# Mutating a minibinder against a bacterial universal stress protein

The binder covers a largely hydrophobic surface on a bacterial universal stress protein: an exposed strand near the C-terminus, the helix beside it and nearby loops. All structures and outcomes here are computed predictions, not measurements.

Target: MFKHILVPVDGSPTSMLAVNKAIGLAKAFGSAVTALYVLDPYPFTGVGADFAYGQAQYLSAATAEANAALEAVRQAMHEAQIEAQVLIGEGHAVHEGVVQAIEKTGADLVVMGSHGRRGLEKLMLGSVAQRVLSAVHIPVLVVRQ

Starting binder, 69 residues: RQPYALPFKPEEEEEEDEDGVRPYLAFVVSSEDGELSPEELAYYVNIARSFAKILGINPDEVVLFEIPQ

Co-folded model of the target and the binder:
Amino acid sequence: MFKHILVPVDGSPTSMLAVNKAIGLAKAFGSAVTALYVLDPYPFTGVGADFAYGQAQYLSAATAEANAALEAVRQAMHEAQIEAQVLIGEGHAVHEGVVQAIEKTGADLVVMGSHGRRGLEKLMLGSVAQRVLSAVHIPVLVVRQ
Amino acid sequence: RQPYALPFKPEEEEEEDEDGVRPYLAFVVSSEDGELSPEELAYYVNIARSFAKILGINPDEVVLFEIPQ
């Protein structure tokens, strides 16, 4: 039995498929769901005022994109009437944010898509999925399209 | 190879279409020793079958992977 399902999302249709499968599982198991969008808060390694301005502008846009992606997910989970939340995580790579979110939420299952934005290679795990599988120690359900 | 392990067949997309049913879900579990006990295997197989029933997919389209940690 799974008490808390973590679903990494990136705003793609494939990530919404993973959300819908997680909703189905949550209804059957009585699980809580956290949908996670991972953004990189510090993609630049420079210093100085010019880098600070660029980072602020970047972070504002990245946060807006995260909120937009999570709003569609929040609505789907709300309509399904499950115990759910959305979370913006931080990491230079998605798998880092996933590990931190597992520790934060106590998730005992990850549900994720096999591909983010590439779309067409149905038979291969995406690089994100492979990195998550190598980094986490809880069960992972990978949804393919 | 264990009956619960499936090979991934990278990039041969057309071949898979001809063979019909493809794995729809990959349920992946990790083990420190790289080998599940018979009881652990039965437990995870039952979970994988439950995923298929809940999600309305053919149980033959759910595969169980073990990844050694």

The binder's first strand pairs with target Val140, Val142 and Arg144, while its second helix rests against target Phe2, Leu25 and Phe29. Each variant is compared with the baseline, the best design so far.

## V29Y and S30E

Binder Val29 lies against target Pro139, and Ser30 hydrogen-bonds to the backbone of target His137. The pair is predicted to weaken binding. No reliable pose emerges, perhaps because larger side chains fit poorly in this loop.

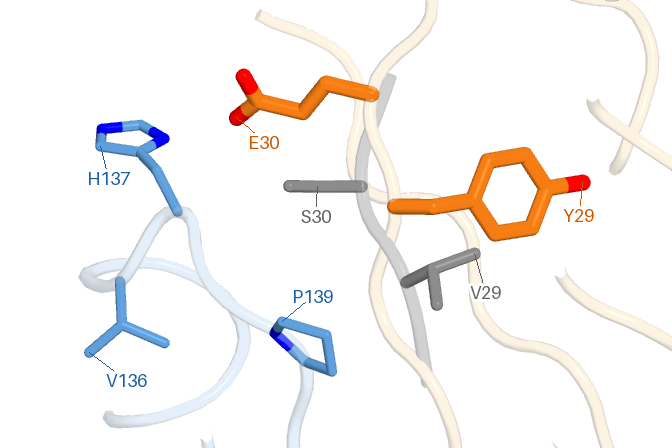
V29Y and S30E near target Val136, His137 and Pro139, with old side chains gray, new ones orange and target residues blue. Dashes in these pictures mark polar contacts in a single prediction; the text counts only contacts that most of the models share.

## E12A and E13K

Glu12 and Glu13, in the binder's first helix, make no lasting target contact. Replacing them is computed to be unfavorable. The binder's placement becomes uncertain, which the contacts do not explain.

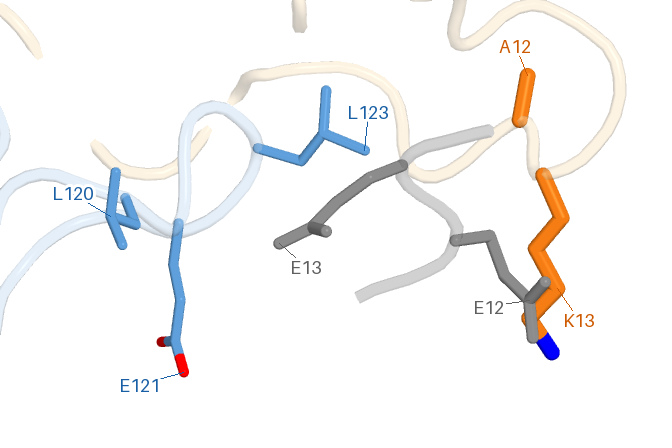
E12A and E13K near target Leu120, Glu121 and Leu123.

## F8L and F51Y

Binder loop residue Phe8 grazes target Leu123 and Leu125, while Phe51, in the second helix, sits among target Phe2, Leu25, Phe29, Leu109 and Leu141. These mutations are predicted to impair binding. The pose is unreliable; burying a hydroxyl in that nonpolar pocket may be costly, though neither change is isolated.

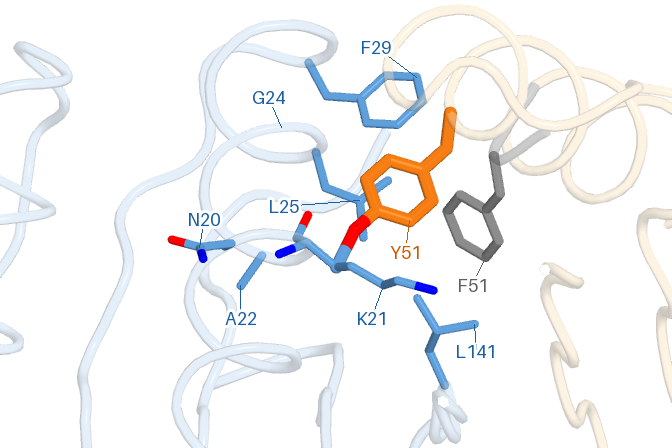
F51Y near target Lys21, Leu25, Phe29 and Leu141.

## E18F

Glu18, in the binder's first helix, has no persistent target contact. Phenylalanine here is predicted to improve binding, and this variant becomes the baseline. Phe18 has no persistent contact either, so any benefit is probably indirect. The pose shifts, with binder Leu55 gaining target Gly24 and binder Val29 easing off target Pro139.

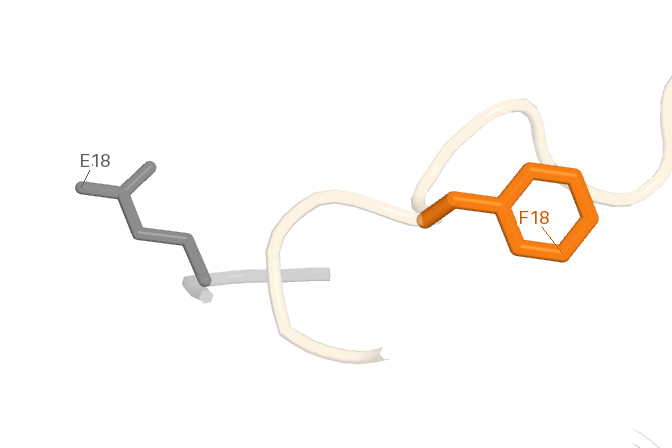
E18F, with no target residue close enough to draw.

## R22E and Y24I

On the binder's first strand, Arg22 brushes target Arg144 and Gln145, while Tyr24 rests against Arg144 and pairs with its backbone. The combination is predicted to strengthen binding and is carried forward. Glu22 forms a salt bridge with target Arg144, and Ile24 keeps only the backbone bond. Turning like charges into an attractive pair plausibly helps, although Ile24 may contribute.

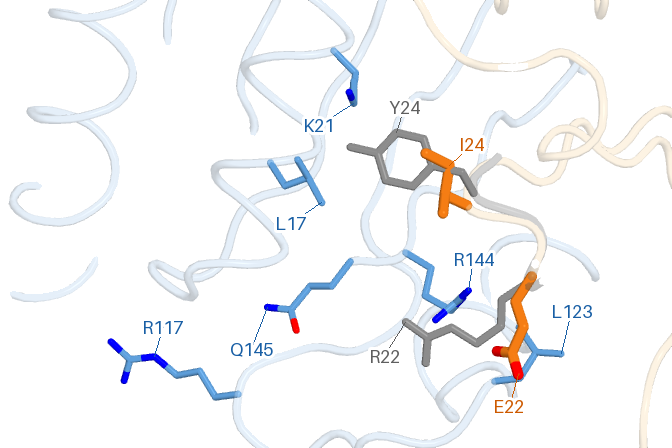
R22E and Y24I near target Lys21, Leu123, Arg144 and Gln145.

## V29A and F51W

Binder Val29 now only skims target Pro139, and Phe51 contacts target Phe2, Leu25, Phe29 and Leu141. This variant is predicted to be severely damaging. It has no dependable pose. Tryptophan may overfill the pocket, but Ala29 could share responsibility.

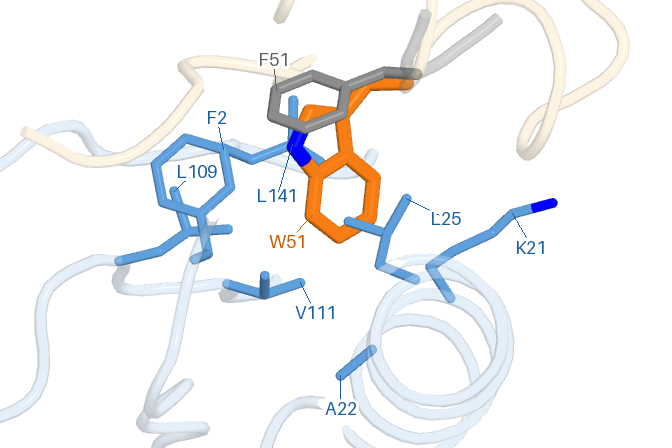
F51W near target Phe2, Leu25, Leu109 and Leu141.

## V28T

Binder Val28 leans on target Leu133 and pairs with the backbone of target Val140. Threonine alone is computed to be strongly unfavorable. The binder cannot be placed with confidence. The two side chains have similar shapes, so in this strand alignment a hydroxyl probably suits the site less than a methyl.

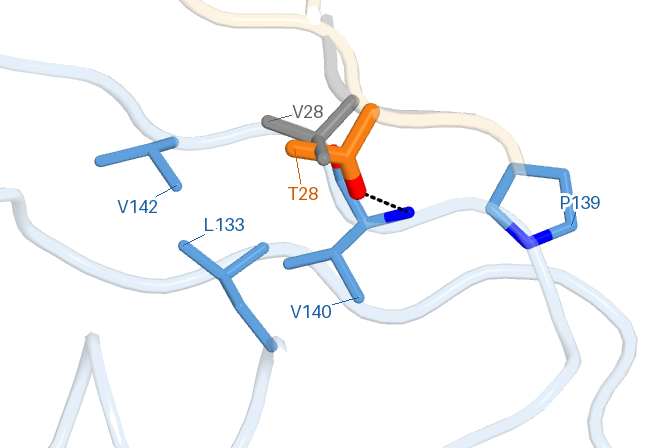
V28T near target Leu133, Pro139, Val140 and Val142.

## L55Y

Leu55, in the binder's second helix, nestles against target Lys21, Gly24 and Leu25. Tyrosine is predicted to weaken binding sharply. No clear pose remains, possibly because a long, rigid ring cannot fit so close to the target helix.

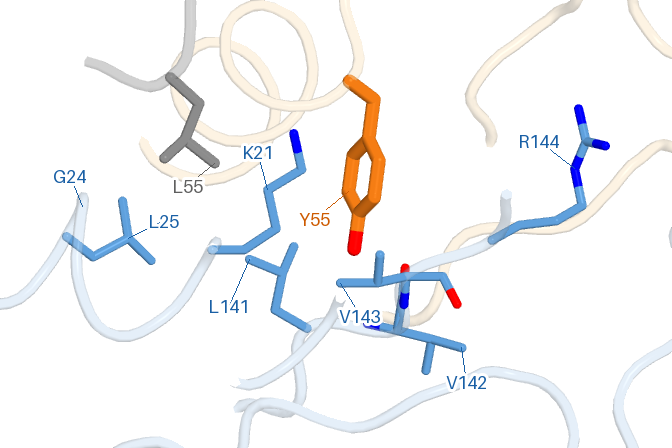
L55Y near target Lys21, Gly24, Leu25 and Leu141.

## L25I and V29S

Binder Leu25, on the first strand, covers target Leu141 and Val143, while Val29 grazes target Pro139. Together the mutations are predicted to impair binding greatly. Ile25 trades its packing for a backbone bond to target Val142, and Ser29 has no stable contact. In the shifted pose, binder Ile24 and Ala26 lose their backbone bonds, suggesting disrupted strand pairing.

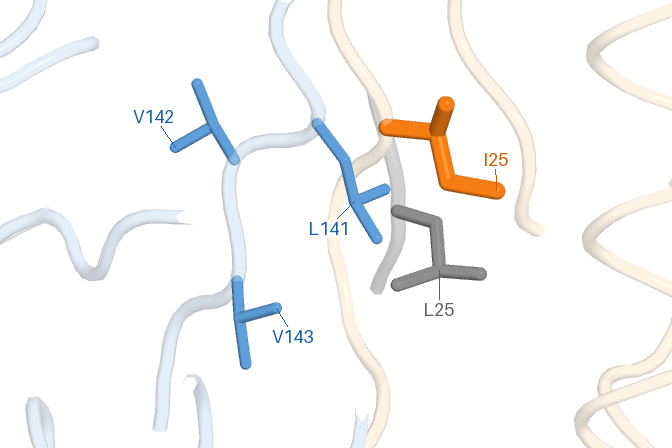
L25I near target Leu141, Val142 and Val143.

## F8G

Binder Phe8 now rests on target Met124. Removing its side chain is predicted to be tolerated, with essentially no change, and the baseline stays. Gly8 makes no lasting contact, so this loop's packing appears dispensable.

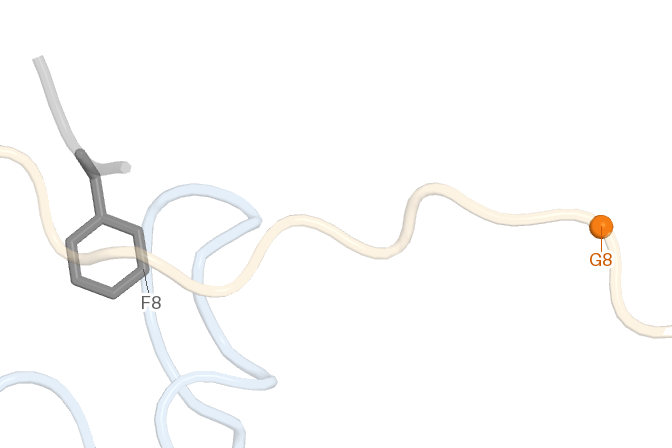
F8G, with no target residue near enough to show.

## P23Y and F51L

Pro23, on the binder's first strand, lightly touches target Arg144, and Phe51 fills the pocket between target Phe2, Leu25, Phe29 and Leu141. The pair is computed to be highly unfavorable. The pose is uncertain. Leucine may underfill the pocket, though the effect of Tyr23 cannot be separated.

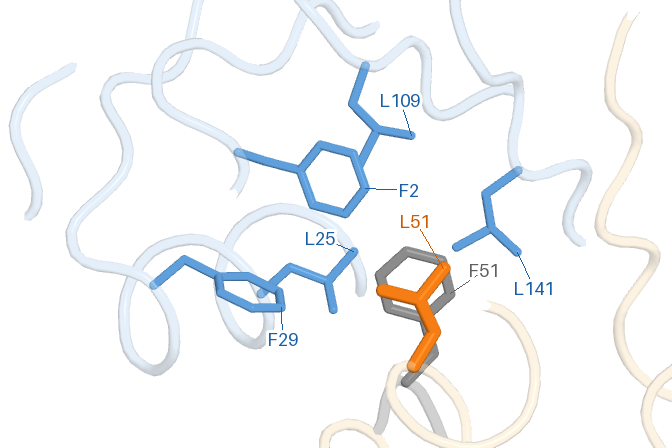
F51L among target Phe2, Leu25, Phe29, Leu109 and Leu141.

## E11D and E22V

Binder Glu11, in the first helix, makes no regular target contact, while Glu22 forms the salt bridge to target Arg144. This variant is predicted to weaken binding. Asp11 also lacks contacts, Val22 lies against target Leu123 and Arg144, and binder Phe51 gains target Leu109. The added packing apparently fails to replace the charge pair.

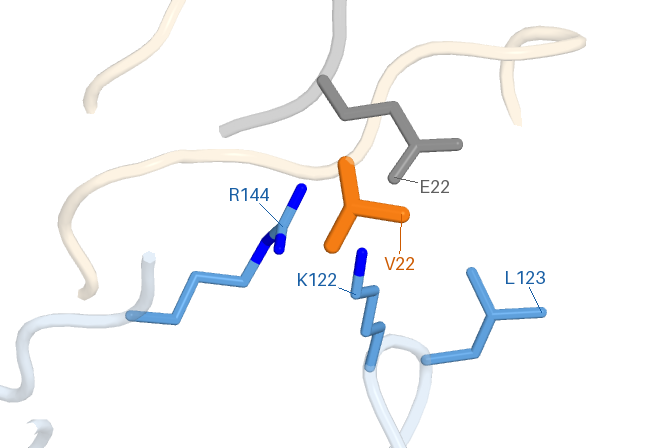
E22V near target Lys122, Leu123 and Arg144.

## E11D and F51D

Binder Glu11 lacks a target partner, whereas Phe51 is enclosed by the target's nonpolar pocket. Aspartate at both positions is predicted to be very damaging. No trustworthy pose results. Burying a charge in place of an aromatic ring is the likelier cause.

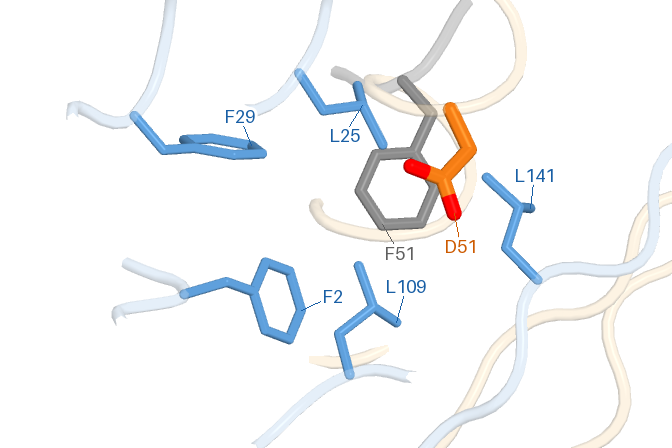
F51D among target Phe2, Leu25, Phe29, Leu109 and Leu141.

## L25F

Binder Leu25 lies across target Leu141 and Val143. Phenylalanine is predicted to impair binding. The ring keeps target Val143 and reaches target Lys21, but as the pose shifts, both it and binder Phe27 lose target Leu141. Binder Phe51 gains target Leu109. Leucine's shape seems to suit the strand surface better.

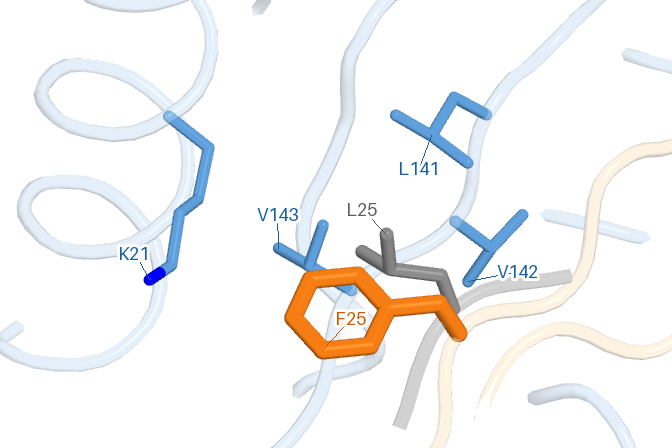
L25F near target Lys21, Leu141, Val142 and Val143.

## P23L and V28T

Binder Pro23 skims target Arg144, while Val28 contacts target Leu133 and pairs with target Val140. The combination is predicted to strengthen binding greatly and becomes the baseline.

The binder strand slides by two residues, so Glu22, Ile24 and Ala26 now pair with target Arg144, Val142 and Val140, respectively. Leu23 covers target Leu141 and Val143. Thr28 hydrogen-bonds to the backbone of target Leu133 and rests on target His137. Binder Asp19 gains a salt bridge to target Lys21, and binder Val21 meets target Lys21 and Gln145.

V28T alone was strongly unfavorable on the same baseline, so its effect depends on P23L. Replacing proline, which lacks a backbone NH, with a hydrophobic residue may permit an alignment that gives the threonine hydroxyl a partner. P23L is not tested alone.

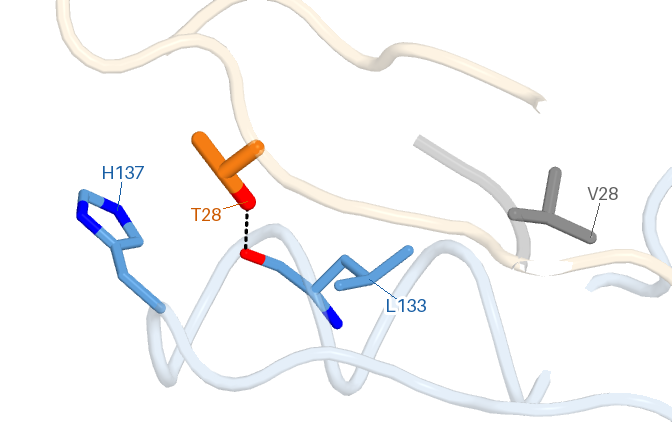
V28T near target Leu133 and His137.

## V21A and L25V

Binder loop residue Val21 contacts target Lys21 and Gln145, and binder Leu25 rests on target Leu141. Shortening both is computed to be markedly unfavorable. The new side chains only graze the target, binder Leu23 loses target Val143, and binder Glu22 loses a salt bridge to target Lys122. The smaller residues probably loosen the strand's fit, despite some new contacts elsewhere.

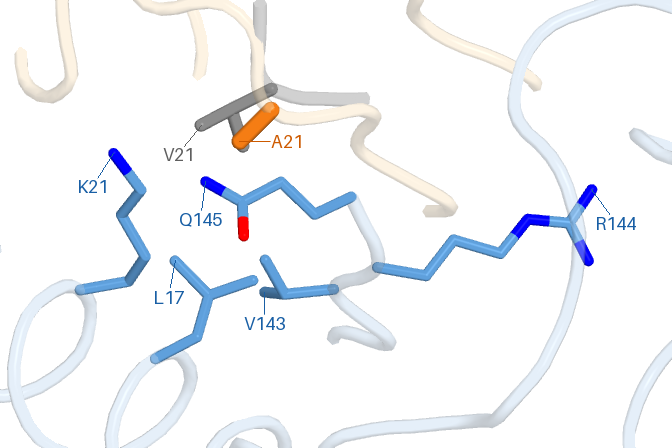
V21A near target Leu17, Lys21, Val143, Arg144 and Gln145.

## The final design

The best design carries E18F, R22E, P23L, Y24I and V28T. It has a confidently modelled interface and is predicted to bind far better than the start.

Final binder: RQPYALPFKPEEEEEEDFDGVELILAFTVSSEDGELSPEELAYYVNIARSFAKILGINPDEVVLFEIPQ

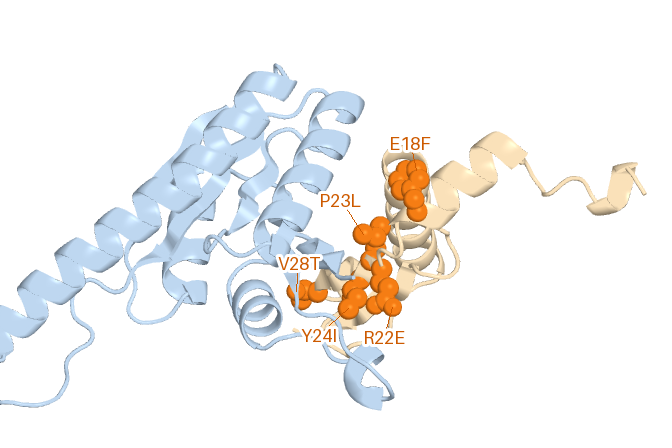
The final complex, with the target pale blue, the binder pale orange and the mutated side chains as orange spheres.

## What the target wants

The predictions favor a binder strand paired with target Val140, Val142 and Arg144, with leucines at binder positions 23 and 25 covering target Leu141 and Val143. Acidic residues at binder positions 19 and 22 complement target Lys21, Lys122 and Arg144, with Val21 packing alongside. Binder Thr28 is favored only together with Leu23, where its hydroxyl can reach the target backbone.

On the binder's second helix, they favor Phe51 in the pocket formed by target Phe2, Leu25, Phe29, Leu109 and Leu141, flanked by aliphatic Ile47, Ile54 and Leu55. Every variant replacing Phe51 fares worse, although each carries a second mutation.

The predictions argue against polar or differently sized residues in that pocket, tyrosine at binder position 55, phenylalanine at binder position 25, and shortening binder Val21 and Leu25 together.